# Changing a nanobody against a Photobacterium PRD domain-containing protein

The target is a PRD domain-containing protein from Photobacterium, and the sequence used here may represent just one domain of it.

Target sequence: MKERLQLLQEAAVISAESANRCHKISELIETRLKVDTENEQFQMLIIHLARAFDRINNGAPIDHGMDDEMFAEIMMDPIFPQVDILNREIIRIMNVVVPKAENSFFLSNILSLYYSVSEEA

The binder is a nanobody (VHH) of 124 residues, with three variable loops called CDR1, CDR2 and CDR3.

Starting binder sequence: EVQLVESGGGLVRAGGSLRLSCAASLRFDLRFTRAVGWFRQDPGKEREFVAAIKWFSGSTSYPDSVKGRFTISKDNARNAVYLQMNNLKPEDTAVYYCAVLPLRSTSEKDYRYWGQGTQVTVSS

Predicted starting complex, target first:
Amino acid sequence: MKERLQLLQEAAVISAESANRCHKISELIETRLKVDTENEQFQMLIIHLARAFDRINNGAPIDHGMDDEMFAEIMMDPIFPQVDILNREIIRIMNVVVPKAENSFFLSNILSLYYSVSEEA
Amino acid sequence: EVQLVESGGGLVRAGGSLRLSCAASLRFDLRFTRAVGWFRQDPGKEREFVAAIKWFSGSTSYPDSVKGRFTISKDNARNAVYLQMNNLKPEDTAVYYCAVLPLRSTSEKDYRYWGQGTQVTVSS
């Protein structure tokens, strides 16, 4: 994951700060979920977080969150409490105030990752 | 609010091809689904399963009536799913719908968020 974040930083797709914070986040997730760095959902989650960090840090967070009906189903999922705990740890590493609209996609991406890992087994 | 929109239908001669698209709104991201499916319906009949793709594995499934002629695919970047229909027959004439299977679903019959449909007409 570190090499992928460095390539994106060098290509100016993400900032140096987002690359550094998302490297730490990727280590947390890899340890917690024992997910392979080649897992596509894991790669997409990390890139999503890095780009969201840059949006928030540049004062241009997204205005509208996930579809209300879809998000309600995500929050009712039996594993949502675990997702919420991990998300709070991720936000702590990001060290920015995450607006509700951005956070809805954080939670949704993390939940999707949990299901992706279980299907690969 | 409209989550899924089908397009690409039309009139085509038997033996021809069409490509259907199922576009999801930006707020309705298909990455947060277990599967996306295509269905079709003649007036006065029940919906018939046509194709499905599991989002994470990319695994596809088809009934015998379309196997080898139809191909479902996904495009993460465009938040869309496609149905390539080749060697079309008059019996493929129907309204085609896409729908999603939610992440938490335990049944392959729990498709939700149906689009408005797109008409496919195959003439002799």

Residues are numbered sequentially along each chain, without an antibody numbering scheme. The site on the target is mostly helical. It includes Q41 and M44, a loop and helix region from H64 to P78 that mixes methionines with acidic residues, and a helical stretch from F105 to E119.

All structures and outcomes described here are computed predictions, not laboratory measurements. Each variant is built on the running best and compared with it, beginning with the starting design.

1. D29N+L103F changes two binder loops. In CDR1, D29 only grazes target M70, while in CDR3, L103 rests against target L111 and Y115. The D29N+L103F form of the binder is predicted to grip the target far more tightly, and it becomes the running best. N29 has no lasting contact with the target, whereas F103 keeps the leucine's partners and adds target S112. The larger, flat ring plausibly covers this helical surface better, although this variant alone cannot divide the credit between the changes.

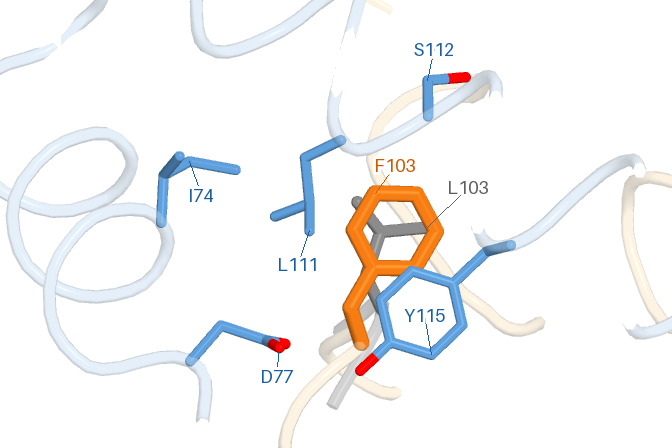
Binder change L103F beside target L111, S112 and Y115, with the old side chain in gray, the new one in orange and target residues in blue. Each close-up shows one of several predicted models, with close polar atoms joined by dashes; the text goes by what most predictions agree on, which may be fewer bonds.

2. T33L replaces a small polar CDR1 residue that brushes target M70. The T33L variant is predicted to bind about as well as the running best, so the change is not kept. L33 does settle against M70, as a longer hydrophobic side chain might. A closer contact does not necessarily bring a net gain.

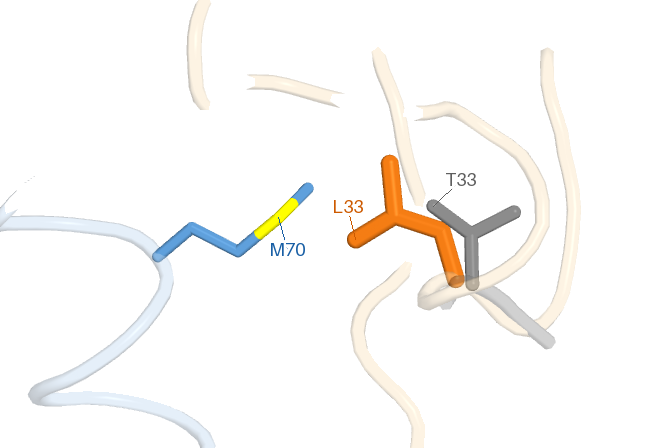
Binder change T33L beside target M70.

3. S57T+R104M alters CDR2 and CDR3. Binder S57 lies just within reach of target E119, and binder R104 forms a salt bridge with target E73 while lying against M76 and D77. Per the model, S57T+R104M probably impairs recognition of the target severely, and both changes are dropped. The variant cannot be placed reliably on the target, so its contacts are unknown. Losing a positive charge beside acidic residues is a reasonable explanation, but S57T may also contribute.

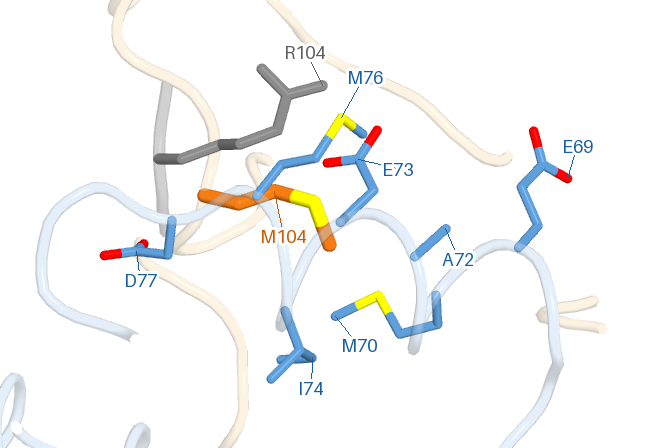
Binder change R104M, overlaid on the earlier design's pose, near target E73, M76 and D77.

4. F28Y adds a hydroxyl to a CDR1 ring that sits against target M70. Grafting F28Y onto the running best loosens its predicted grip, so F28 stays. Y28 still meets M70, but nearby binder F32 loses its contact with target F105. Accommodating the polar hydroxyl may shift the loop, which is why it pays to inspect a changed residue's neighbours.

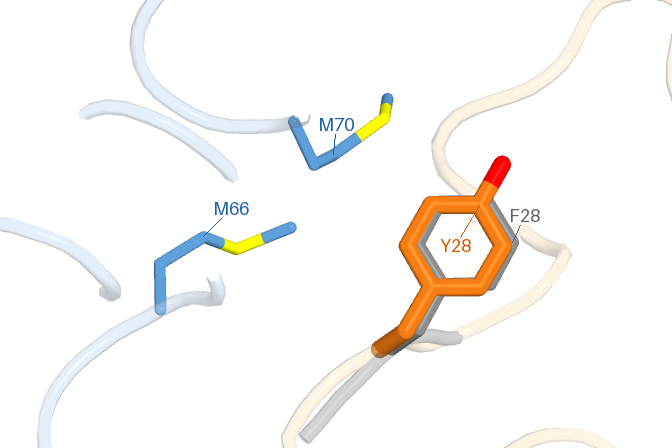
Binder change F28Y with target M66 and M70.

5. S57A+F103L trims the binder serine at the edge of target E119 and replaces the CDR3 ring that covers target L111, S112 and Y115. This form of the binder is expected to grip the target less tightly, and it is set aside. A57 remains marginal to E119. L103 keeps L111 and Y115 but misses S112, and binder R34 gains a contact with Y115. Reduced coverage at position 103 seems the likelier cause, though the changes are not separated here.

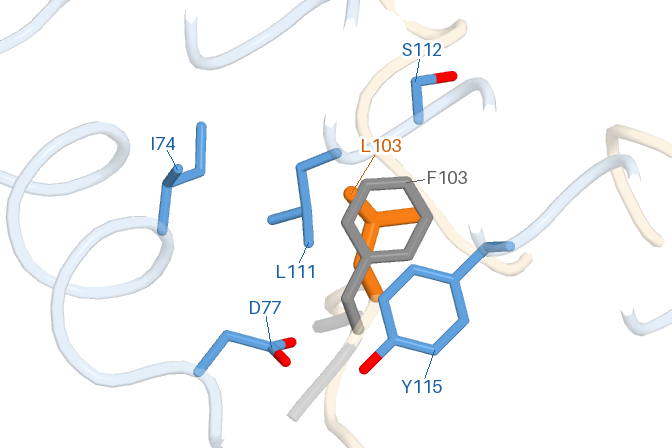
Binder change F103L with target L111, S112 and Y115.

6. F32M changes a CDR1 residue nestled among target M66, M70, F105, S108, N109 and S112. The F32M variant is computed to be a far weaker binder than the running best and is discarded. M32 retains only M66, S108 and N109. Methionine is hydrophobic too, but its slim, flexible chain probably cannot fill the space between these parts of the target as a broad, rigid ring does.

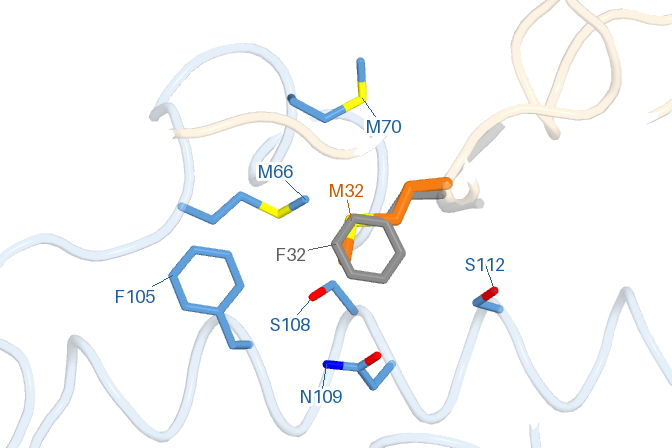
Binder change F32M among target M66, M70, F105, S108, N109 and S112.

7. R31H+F32L changes that same phenylalanine and its CDR1 neighbour. Binder R31 lies against target Q41 and M44, hydrogen-bonds to N109 and has a backbone hydrogen bond with S112. Per the model, R31H+F32L probably impairs recognition, and neither change is carried forward. H31 keeps Q41 and those hydrogen bonds and adds another to S112, but loses M44. L32 reaches target M66, M70, S108 and S112 while giving up F105 and N109. Poorer filling at position 32 would fit the F32M result, although the histidine's share is unknown.

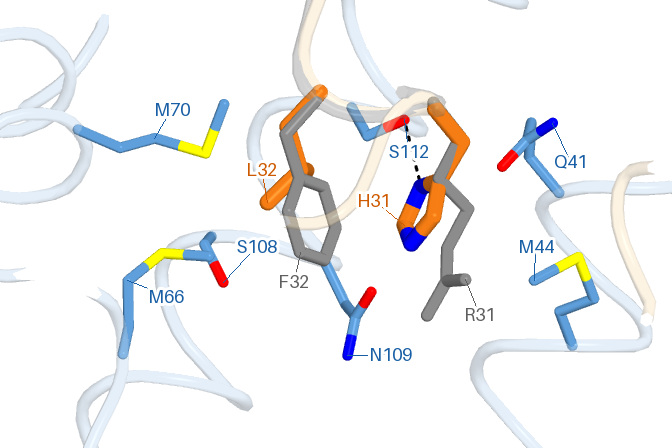
Binder changes R31H+F32L with target Q41, M44, M66, M70, S108, N109 and S112.

8. F32E puts an acidic side chain in place of the binder ring lodged among target M66, M70, F105 and their polar neighbours. Grafting F32E onto the running best greatly loosens its modelled grip, so F32 remains. No dependable bound arrangement emerges. The likely difficulty is that glutamate gives up the ring's surface and brings a charge, which is costly to remove from water, into a partly hydrophobic patch.

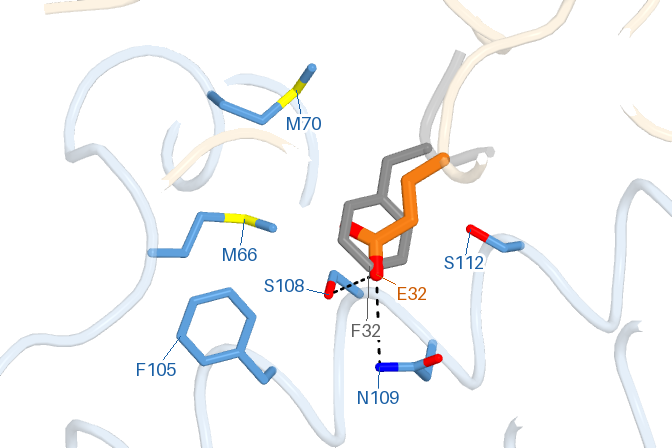
Binder change F32E near target M66, M70, F105 and N109.

9. F56L shrinks a CDR2 residue that contacts target Q41, S112, Y115, S116 and E119. The F56L form of the binder is predicted to grip the target more tightly and becomes the running best. L56 keeps all those partners except S112, and binder R31 also loses its backbone hydrogen bond with S112. These losses do not explain the gain. Leucine may simply fit against the helix with less crowding.

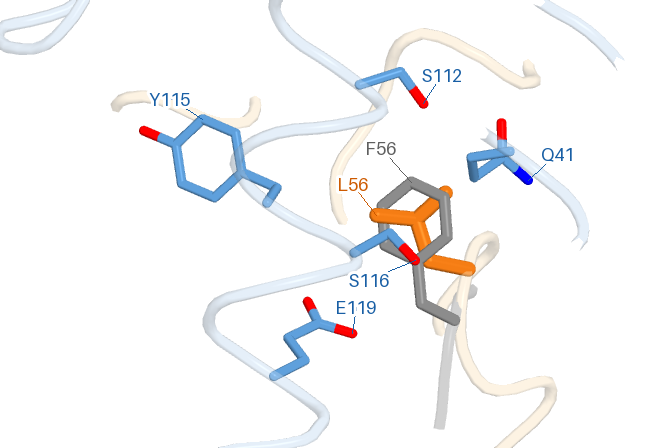
Binder change F56L with target Q41, S112, Y115, S116 and E119.

10. F103L, now made alone, removes the CDR3 ring from target L111, S112 and Y115. The F103L variant is predicted to be a weaker binder than the running best, so F103 is retained. L103 touches L111 and Y115 and makes a backbone hydrogen bond with Y115, but again fails to reach S112. This comparison isolates the preference for phenylalanine and supports the idea that its broader surface suits this patch.

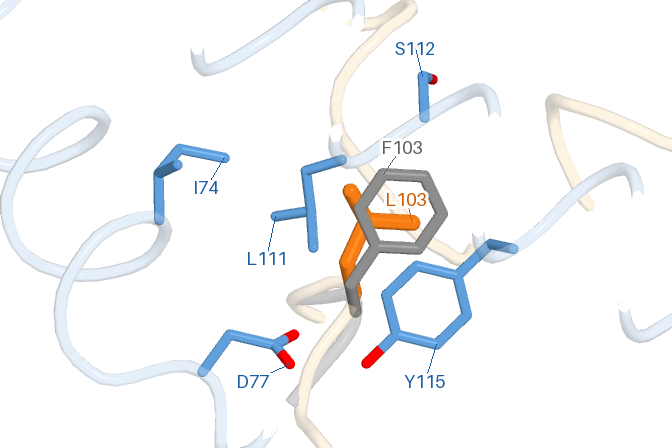
Binder change F103L near target I74, D77, L111, S112 and Y115.

11. R31F+F103I replaces the CDR1 arginine that hydrogen-bonds to target N109 and the CDR3 ring lying on target L111, S112 and Y115. Per the model, the pair probably impairs recognition by a wide margin, and it is not kept. The binder's position is too uncertain for contacts to be read. Phenylalanine cannot reproduce arginine's side-chain hydrogen bonds, and isoleucine, branched near the backbone, is shaped very differently from a ring. Either change, or both, could be responsible.

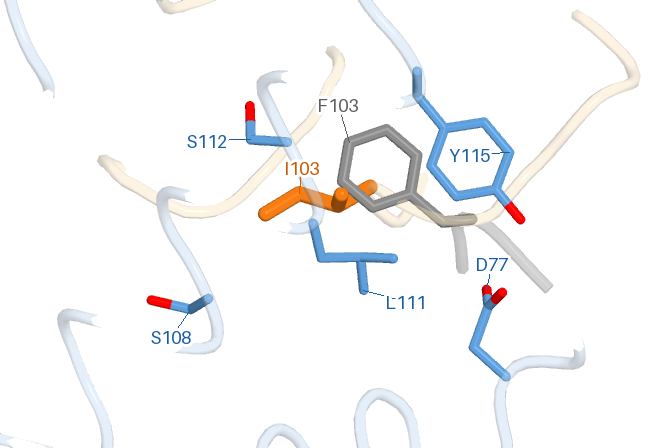
Binder change F103I with target S108, L111, S112 and Y115.

12. N29R puts a long, positive side chain at a CDR1 position that now skims target M70 and F105. Grafting N29R onto the running best improves its predicted grip, and the change is carried forward. R29 makes only the same glancing contacts, while binder R31 gains a hydrogen bond to target Q41. The contacts at position 29 offer no explanation. An effect on loop shape is possible, as is longer-range attraction to the target's acidic residues.

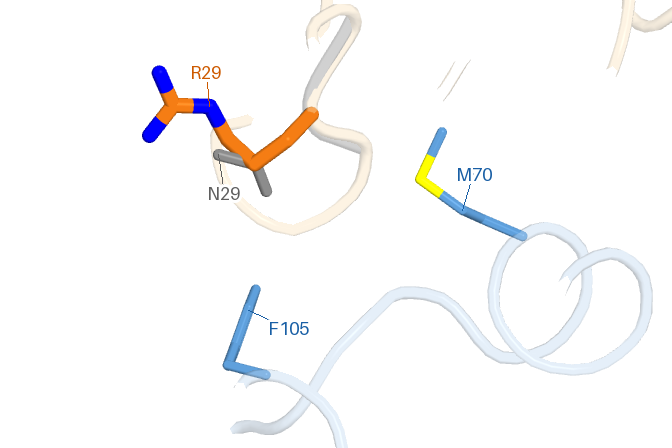
Binder change N29R near target M70 and F105.

13. L56F restores the original CDR2 ring where leucine meets target Q41, Y115, S116 and E119. The L56F form of the binder is computed to grip the target less tightly, so L56 stays. F56 picks up target S112 but loses E119. Binder R31 recovers its backbone hydrogen bond with S112, while binder R104 loses one with target D77. Leucine is thus favored in both directions of the swap, perhaps because the bulkier ring alters how the binder sits.

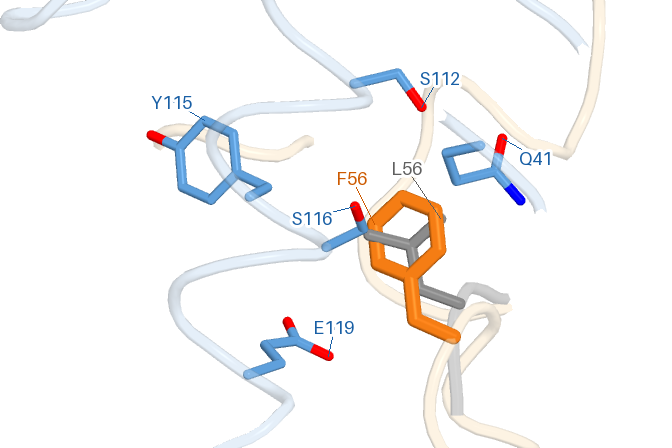
Binder change L56F with target Q41, S112, Y115, S116 and E119.

14. R31Q shortens and neutralizes the CDR1 residue that hydrogen-bonds to target Q41 and N109 and leans on M44. In predicted binding, the R31Q variant is about level with the running best, which keeps R31. Q31 only brushes target M44, N109 and S112, and binder F32 loses its contact with target M70. The arginine's hydrogen bonds may be worth little overall, since water can also satisfy these polar groups. This cautions against crediting the Q41 bond for the gain with N29R.

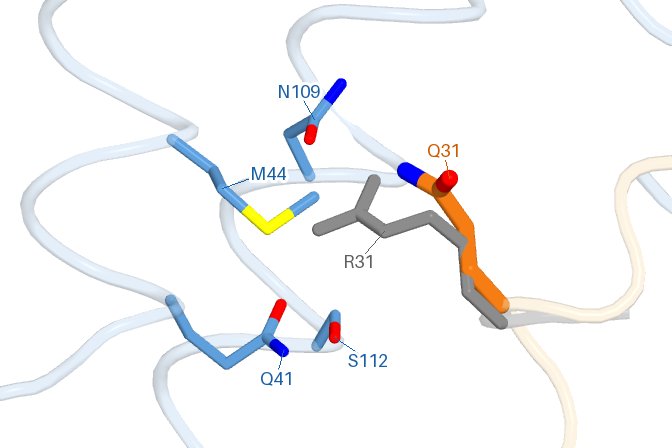
Binder change R31Q with target Q41, M44, N109 and S112.

15. F32Y+F103T makes two binder positions more polar. F32 sits among target M66, M70, F105, S108, N109 and S112, while F103 covers L111, S112 and Y115 and has a backbone hydrogen bond with Y115. Per the model, F32Y+F103T probably impairs recognition sharply, and both changes are dropped. There is no trustworthy placement to inspect. The tyrosine hydroxyl may lack room or a partner, and threonine probably leaves much of the ring's patch uncovered, but their effects cannot be told apart.

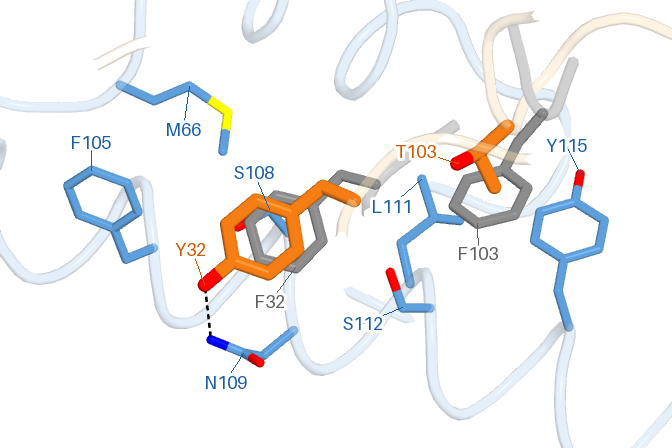
Binder changes F32Y+F103T with target M66, F105, S108, N109, L111, S112 and Y115.

The best design overall is variant 12, which differs from the start by D29R+F56L+L103F. It is predicted to bind far better than the starting design, and its interface is modelled with confidence.

Final binder sequence: EVQLVESGGGLVRAGGSLRLSCAASLRFRLRFTRAVGWFRQDPGKEREFVAAIKWLSGSTSYPDSVKGRFTISKDNARNAVYLQMNNLKPEDTAVYYCAVLPFRSTSEKDYRYWGQGTQVTVSS

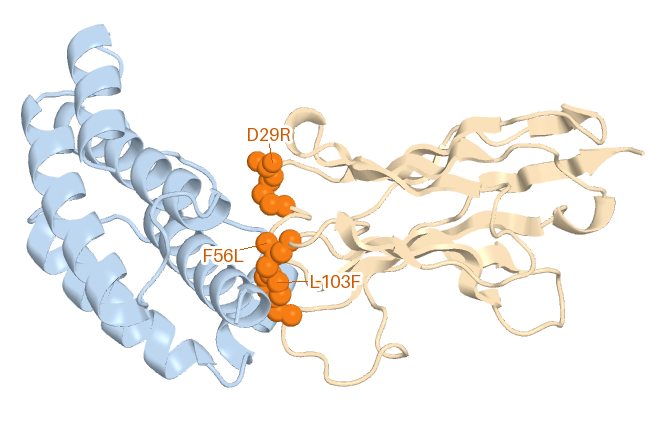
The whole final complex, with the target in pale blue, the binder in pale orange and the side chains of D29R+F56L+L103F as orange spheres.

Against this target, the predictions favor hydrophobic side chains of particular shapes at binder positions 32, 103 and 56. Position 32 favors phenylalanine, spanning target M66, M70 and the helix around F105 and N109. Position 103 also favors phenylalanine, against target L111, S112 and Y115. Position 56, beside target Y115 and S116, does better with leucine than with phenylalanine.

Around this centre, binder R104 and R112 form salt bridges with target E73, binder Y113 hydrogen-bonds to it, and binder R27 follows the target loop from H64 to D67. Of these, only R104 is changed, and never alone, so keeping them is a precaution based mainly on the modelled structure. Arginine is favored over asparagine at position 29 despite little direct contact, while position 31 tolerates glutamine and position 33 tolerates leucine.

The predictions argue against methionine or glutamate at binder position 32, leucine at 103 and tyrosine at 28. The other replacements of F32 and F103, and the loss of charge at 104, also look unfavorable, though that evidence comes only from paired changes.